# Designing a minibinder for a bacterial cell division inhibitor

Target, a bacterial cell division inhibitor: MKIYSLHSFQKLPISMQEAWDFLSDPRNLKTITPDYMGFEILSGGDRPMFPGQIIQYIVTPVAGIKTKWVTEITHVKEGEYFVDEQRFGPYALWHHKHFIKPVKGGVEMEDIIDYKLPFGVLGQLGHPILVKPKLKEIFDYRKHKLIELFGEYTGKELESERTLKQDVLN

Starting design: GELFFFFFFFLLFLFIEMIRKAYPEYKKNNLSKEEFLDRLFKEISKRFKDVSPDELKEFRKEFREDFPEVEEYLKNQ

Backbone model:
Amino acid sequence: MKIYSLHSFQKLPISMQEAWDFLSDPRNLKTITPDYMGFEILSGGDRPMFPGQIIQYIVTPVAGIKTKWVTEITHVKEGEYFVDEQRFGPYALWHHKHFIKPVKGGVEMEDIIDYKLPFGVLGQLGHPILVKPKLKEIFDYRKHKLIELFGEYTGKELESERTLKQDVLN
Amino acid sequence: GELFFFFFFFLLFLFIEMIRKAYPEYKKNNLSKEEFLDRLFKEISKRFKDVSPDELKEFRKEFREDFPEVEEYLKNQ
């Protein structure tokens, strides 16, 4: 059975600390998830990220049916990357690496997702018309929301970089 | 780790049931693999709006590659 990969890149005009603080807090996930998903954190999201952390979610699909998802944070390198894995949920495998690195005028975020579909080979037939396009839609929504929250990347010197330079000269 | 997919899971289940329901007719009528694919294409177009030509092209590729395994799975239903 196939394991699929999704790679997504986005640059944002924020500091490494701002990016890390946002990404490493699971409570911020809701703000970048489409409203129709009905996303709520049940437990595990109210403390700093650490390896072995278990986070429970509820996703309320159309028609009010609640489904529980369980994620484990498996790896954390503070300010650089973290990895989460589905422990219980709809995928046969879901493994998500989150990286950030500094770029001129901001950060570059990289998401690497390896996943395996449920329902064996029949599930695989649905990948090209249901799963892959919808994952693209969700990540496009995430990209637009991050621009809405933090602004569009231009490559220009950050406001914080400009302010710090002024303080040093004074 | 993000479980944005209950919506997909339900749709994927419906997609799979569409295939399971179509398979007995395919065997009963002694259709070719390509005729079965054409039937599924028509059903996909009816039930799953906004499927692009590129997505349908990828579906055809996946179907052809996986059909021996798909048929073995469906025979055991």
């Amino acid at each position: 059975m196939k394991i699929y990969s999704l790679h997504s890149f986005q640059k944002l005009p924020i500091s490494m600390q701002e990016a890390w603080d946002f990404l490493s807090d699971p409570r911020n996930l809701k703000t970048i998830t489409p409203d129709y998903m009905g996303f709520e954190i049940l437990s595990g999201g109210d403390r700093p990220m650490f390896p072995g952390q278990i986070i429970q979610y509820i996703v309320t699909p159309v028609a009010g049916i609640k489904t529980k998802w369980v994620t484990e944070i498996t790896h954390v390198k503070e300010g650089e990357y973290f990895v989460d894995e589905q422990r219980f949920g709809p995928y046969a495998l879901w493994h998500h690496k989150h990286f950030i690195k500094p770029v001129k005028g901001g950060v570059e975020m990289e998401d690497i997702i390896d996943y395996k579909l449920p329902f064996g080979v029949l599930g695989q037939l649905g990948h090209p018309i249901l799963v892959k396009p919808k994952l693209k839609e969700i990540f496009d929504y995430r990209k637009h929301k991050l621009i809405e929250l933090f602004g569009e990347y231009t490559g220009k010197e950050l406001e914080s970089e400009r302010t710090l330079k002024q303080d040093v000269l004074n | 780790g993000e479980l944005f997919f209950f919506f997909f899971f339900f749709l994927l289940f419906l997609f799979i049931e569409m295939i399971r329901k179509a398979y007995p007719e395919y065997k009963k009528n002694n259709l070719s693999k390509e005729e079965f694919l054409d039937r599924l294409f028509k059903e996909i177009s009816k039930r799953f709006k906004d499927v692009s030509p590129d997505e349908l092209k990828e579906f055809r590729k996946e179907f052809r590659e996986d059909f021996p395994e798909v048929e073995e799975y469906l025979k055991n239903q």

All structures and binding outcomes here are computed predictions, not measurements.

## Helix 1 and the surrounding contacts

Trial 1. How does F9Y/F15L/E62V affect the starting design?

Prediction: The modelled interface deteriorates sharply, leaving no reliable pose. Binder F15 originally lies against target L125, G126, I129 and L130, a nonpolar patch that leucine may fill less well. Valine cannot keep binder E62's salt bridge to target K2, while F9Y adds a hydroxyl near target P90, P118 and F119. Their separate effects are unknown.

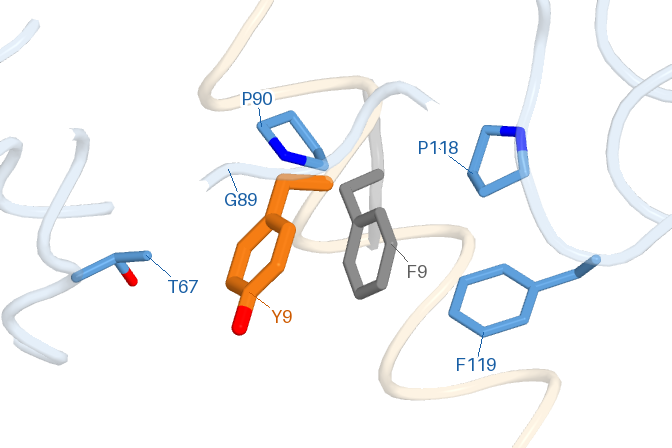
F9Y near target P90, P118 and F119, with the old side chain gray, the new one orange and target residues blue. The close-ups each come from a single predicted structure, whose polar contacts are dashed; the text counts only contacts that most of the models share.

Trial 2. What follows from F8D/F15V/R20Y?

Prediction: The variant is predicted to bind far worse, and its placement is uncertain. Binder F15 shrinks again, and a carboxylate replaces the F8 ring that rested on target K134. Binder R20 only grazed target L122, so lost hydrophobic packing at the other positions is a likelier cause.

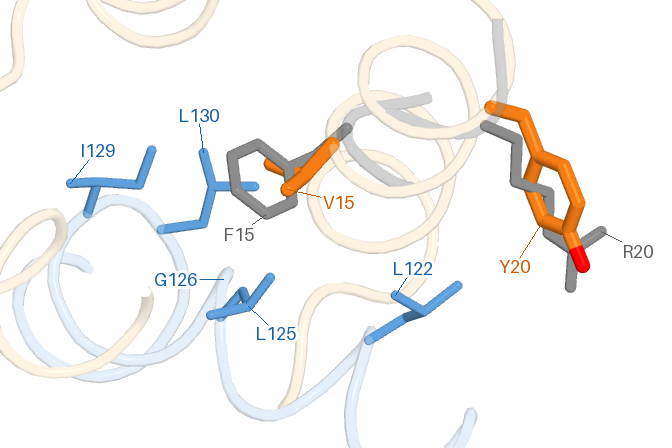
F15V and R20Y with target L122, L125, I129 and L130.

Trial 3. What does E2D/F48K/E62L do?

Prediction: It is predicted to impair binding severely, with no dependable pose. Binder E2 had no stable contact to lose. F48K, however, puts a charge where a ring covered target L130, and E62L removes the partner of target K2. Either could be costly.

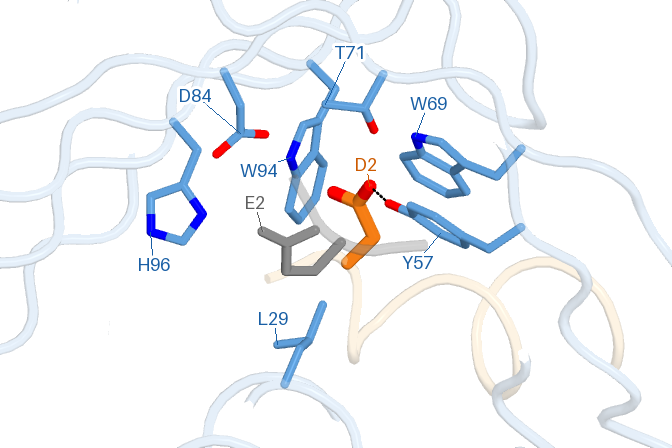
E2D with target Y57, W69, T71 and D84.

Trial 4. How does E2P/F6G/F15L fare?

Prediction: Modelled binding diminishes greatly, and no clear pose emerges. Glycine gives up binder F6's packing on target P61, T67 and W69, and proline constrains the loop. F15L recurs from trial 1, raising the suspicion that the target's L125–L130 patch needs the larger ring.

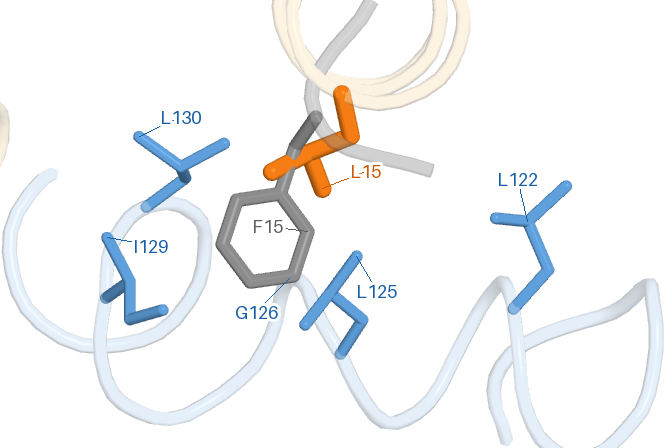
F15L against target L125, G126, I129 and L130.

## The N-terminal loop and the helices beside it

Trial 5. What is the effect of F6G/F8I/E55S?

Prediction: The modelled interface improves, and this variant becomes the running best. Where binder F8 met only target K134, I8 also reaches Y91, V131, L135 and I138, a largely hydrophobic surface suited to a branched aliphatic side chain. Binder S55 trades packing on target P133 for a hydrogen bond to the P128 backbone.

These gains may outweigh G6's faint contact with target P61 and W69, and the loss of binder D66's hydrogen bond to target Q124. No mutation earns the credit alone, but F6G is evidently tolerable in this combination.

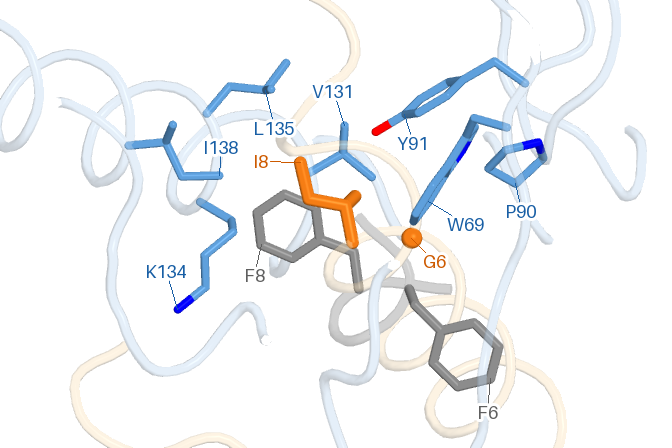
F8I and F6G with target W69, Y91, V131, L135 and I138.

Trial 6. What happens when F10Y/L11N/L12V is added?

Prediction: Binding is predicted to be much worse than for the running best, with no trustworthy pose. Binder L12 sat among target P118, F119, G123, G126 and V131. Glycines let a side chain approach the target helix closely, and valine may be too short to exploit that. The other mutations add polarity where binder L11 met target L130 and binder F10 met target V62.

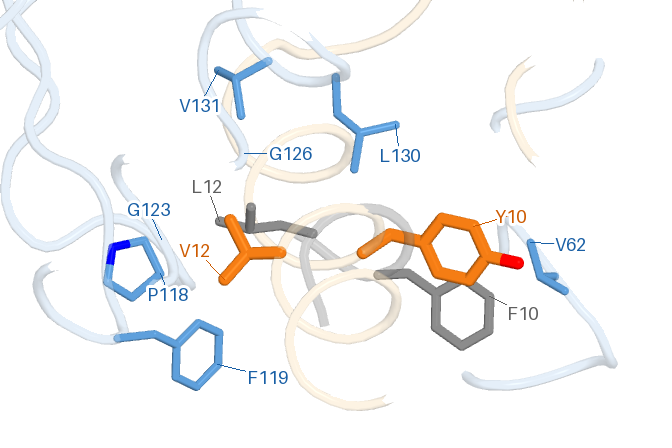
L12V and F10Y with target V62, F119, G123, G126 and V131.

Trial 7. How does the running best respond to E2K/F5L/F63M?

Prediction: Its modelled interface deteriorates drastically, and the pose is unresolved. E2K removes a like-charge pairing with target D84, but also the glutamate that hydrogen-bonded to target T71. Binder F5 lay among target W69, Y91 and W94, and binder F63 against target L125. Losing those rings may outweigh any electrostatic relief.

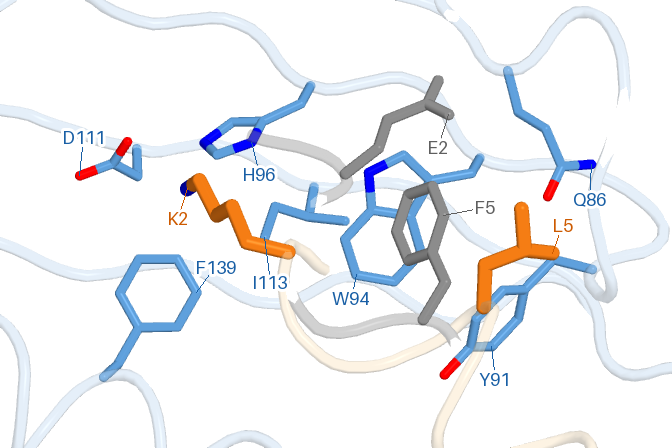
E2K and F5L with target Q86, Y91, W94 and D111.

Trial 8. Where does L3I/F13I/S55M lead?

Prediction: The design is predicted to bind far worse and cannot be placed reliably. Methionine lacks the hydroxyl with which binder S55 probably bonds to the target's P128 backbone. L3I reshapes a contact with target L29, T33 and F39, while binder F13 only brushed target F119. The lost hydrogen bond is plausible as a cause, but unproven.

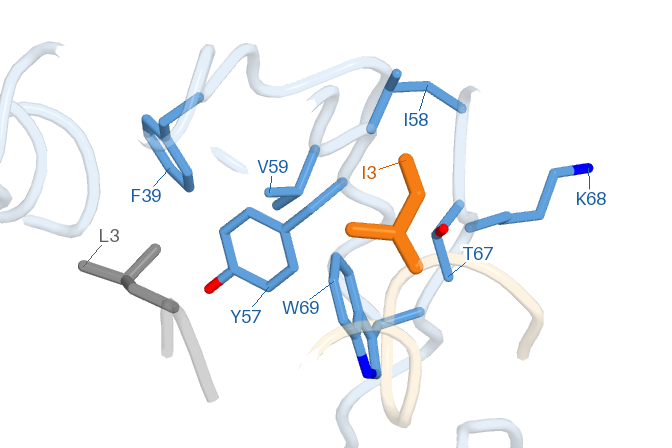
L3I with target F39, Y57, V59 and W69.

Trial 9. What comes of F4T/E58I/E62Y?

Prediction: These mutations are predicted to diminish binding greatly, leaving the pose in doubt. Threonine offers less surface than binder F4 did to target T33, P34, M37 and I138. Binder E58, which lay on target P128, loses its charge, and the salt bridge from binder E62 to target K2 is again given up.

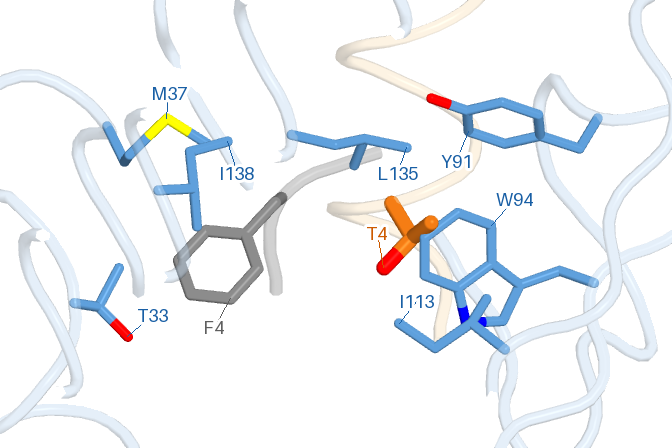
F4T with target T33, M37 and I138.

Trial 10. What does E2G/F5Y/F7G change?

Prediction: It is predicted to boost binding and becomes the running best. Binder G2 merely skims target Y57, giving up the T71 hydrogen bond but removing the charge near D84. Binder Y5 rests on target I138 instead of the aromatic cluster around W69. G7 barely reaches target P61, whereas F7 also met Y36, M37 and K134.

The loop loses packing overall, so the contacts do not readily explain the gain. Less repulsion or greater flexibility might contribute.

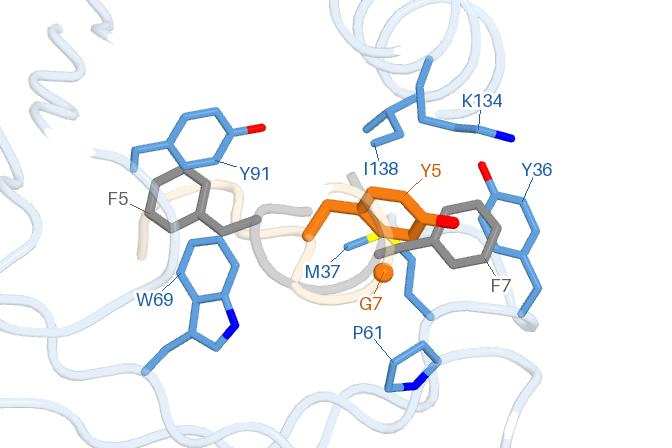
F5Y and F7G with target M37, P61, W69, Y91 and I138.

## The helical face and the loop leading into it

Trial 11. How does L11M/F59L/E69D compare with the running best?

Prediction: It is predicted to bind much worse, although it keeps a defined pose. Binder M11 still meets target L130, and L59 retains target L125 and I129 while adding P128. The shorter binder D69 nearly loses target V121. Elsewhere, binder I44 leaves target I129, and binder F9 exchanges target F119 for Y91. These modest shifts explain little of so large a drop.

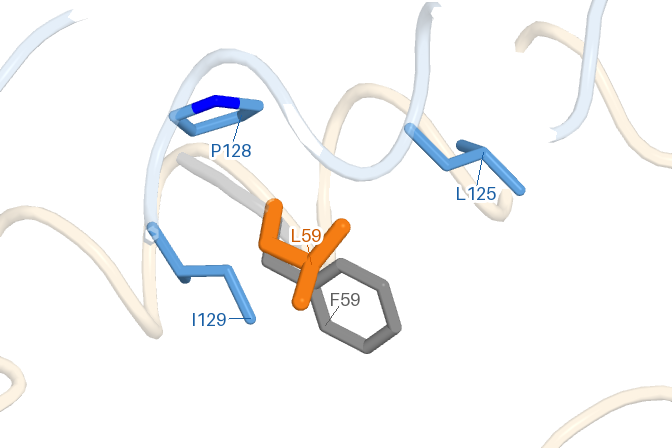
F59L with target L125, P128 and I129.

Trial 12. What results from L3V/G7F/L12R?

Prediction: The modelled interface deteriorates severely, with no credible pose. Arginine brings a long, charged side chain to binder L12's nonpolar seat between target F119 and G126. As with valine earlier, a poor fit is plausible. L3V also shortens a side chain now touching target W94, I138 and F139, and G7F restores bulk near target P61.

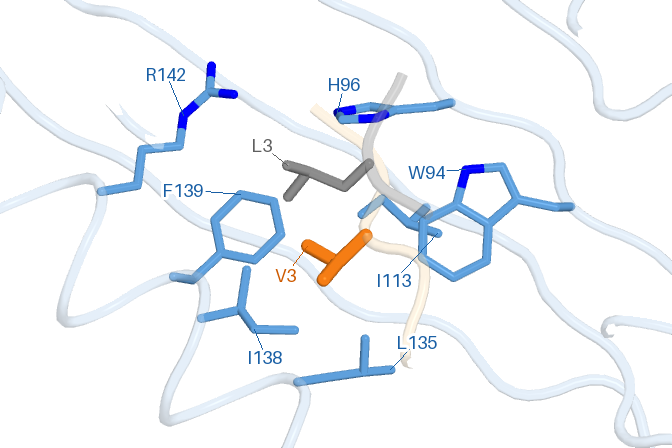
L3V with target W94, I138 and F139.

Trial 13. What is the outcome of Y5P/F15L/I16P?

Prediction: Modelled binding is heavily impaired, and the pose is undetermined. Proline lacks a backbone NH and may distort helix 1 where binder I16 met target F119 and L122. The binder also loses the Y5 ring against target I138 and, once more, the F15 ring against the target's L125–L130 patch.

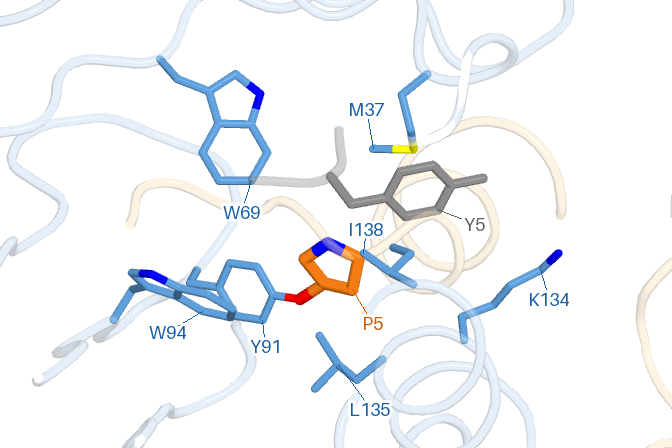
Y5P with target W69, Y91, W94 and I138.

Trial 14. How does L3H/F9Y/D66N perform?

Prediction: This variant is predicted to bind better and becomes the running best. Binder H3 contacts target L29 in place of W94, I138 and F139. Y9 keeps target P90 and F119 and adds P118, while binder F13 settles against target F119. N66 drops a charge but stays on nonpolar target V121.

Fuller coverage of the target's P118–F119 loop may help, though no mutation is isolated. F9Y, also present in trial 1, is therefore not always harmful.

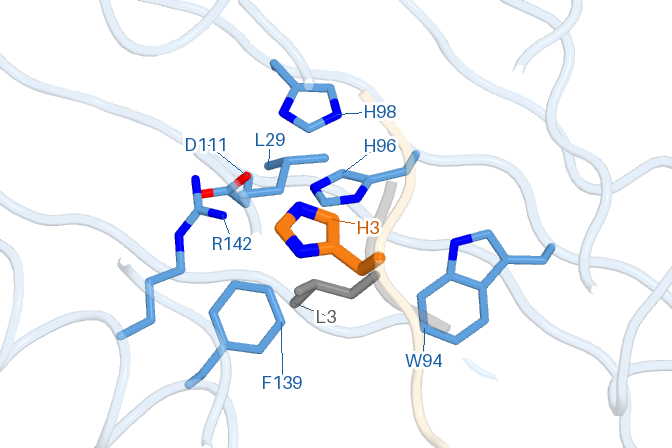
L3H with target L29, W94, H96 and F139.

Trial 15. What does F4G/I16S/E62V do to the running best?

Prediction: Binding is predicted to diminish sharply, with no settled pose. Binder F4 by now only grazed target M37, W69 and I138. The likelier costs are a small polar serine replacing binder I16 against target F119 and L122, and another loss of the salt bridge to target K2.

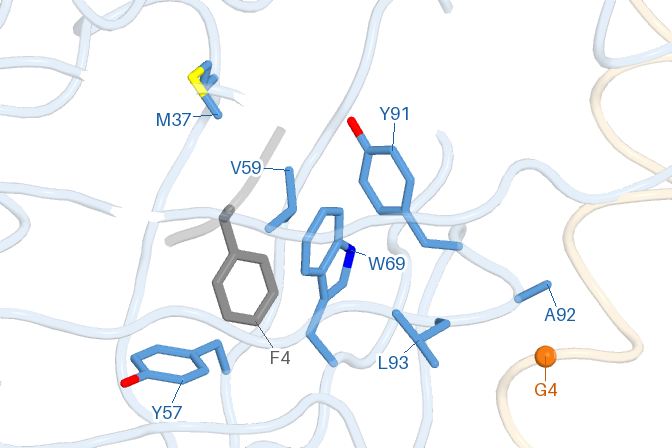
F4G with target M37, Y57, W69 and Y91.

## What the target asks of a binder

The overall best comes from trial 14 and carries E2G/L3H/F5Y/F6G/F7G/F8I/F9Y/E55S/D66N. It is predicted to bind far better than the starting design, with a confidently modelled interface.

Final design: GGHFYGGIYFLLFLFIEMIRKAYPEYKKNNLSKEEFLDRLFKEISKRFKDVSPDSLKEFRKEFRENFPEVEEYLKNQ

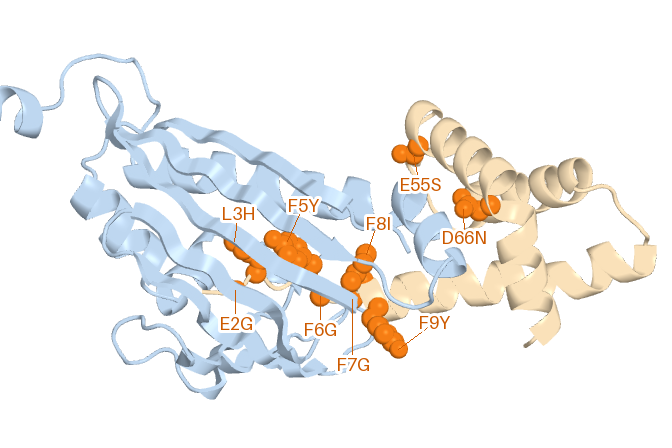
The final complex, with the target pale blue, the binder pale orange and side chains that differ from the start as orange spheres.

The predictions favor hydrophobic coverage of the target's P118–V131 stretch. Binder L12 lies over target G123 and G126, F15 and F59 meet target L125 and I129, F48 covers target L130, and I16 contacts target F119 and L122. Aromatic binder Y9 and F13 also meet target F119. Nearby, binder I8 packs on target Y91 and V131, and Y5 ends up among target W69, Y91, W94 and I138.

At the edges, the predictions favor a small hydrogen-bond donor at binder position 55 for the target's P128 backbone, and glutamates at 58 and 62 for target K132 and K2. Glycine is accommodated at binder positions 2, 6 and 7.

They argue against shrinking binder F15, replacing L12 or I16, removing E62's charge, and putting charges or prolines into the hydrophobic face. Because every trial combines mutations, these position-level preferences remain inferences.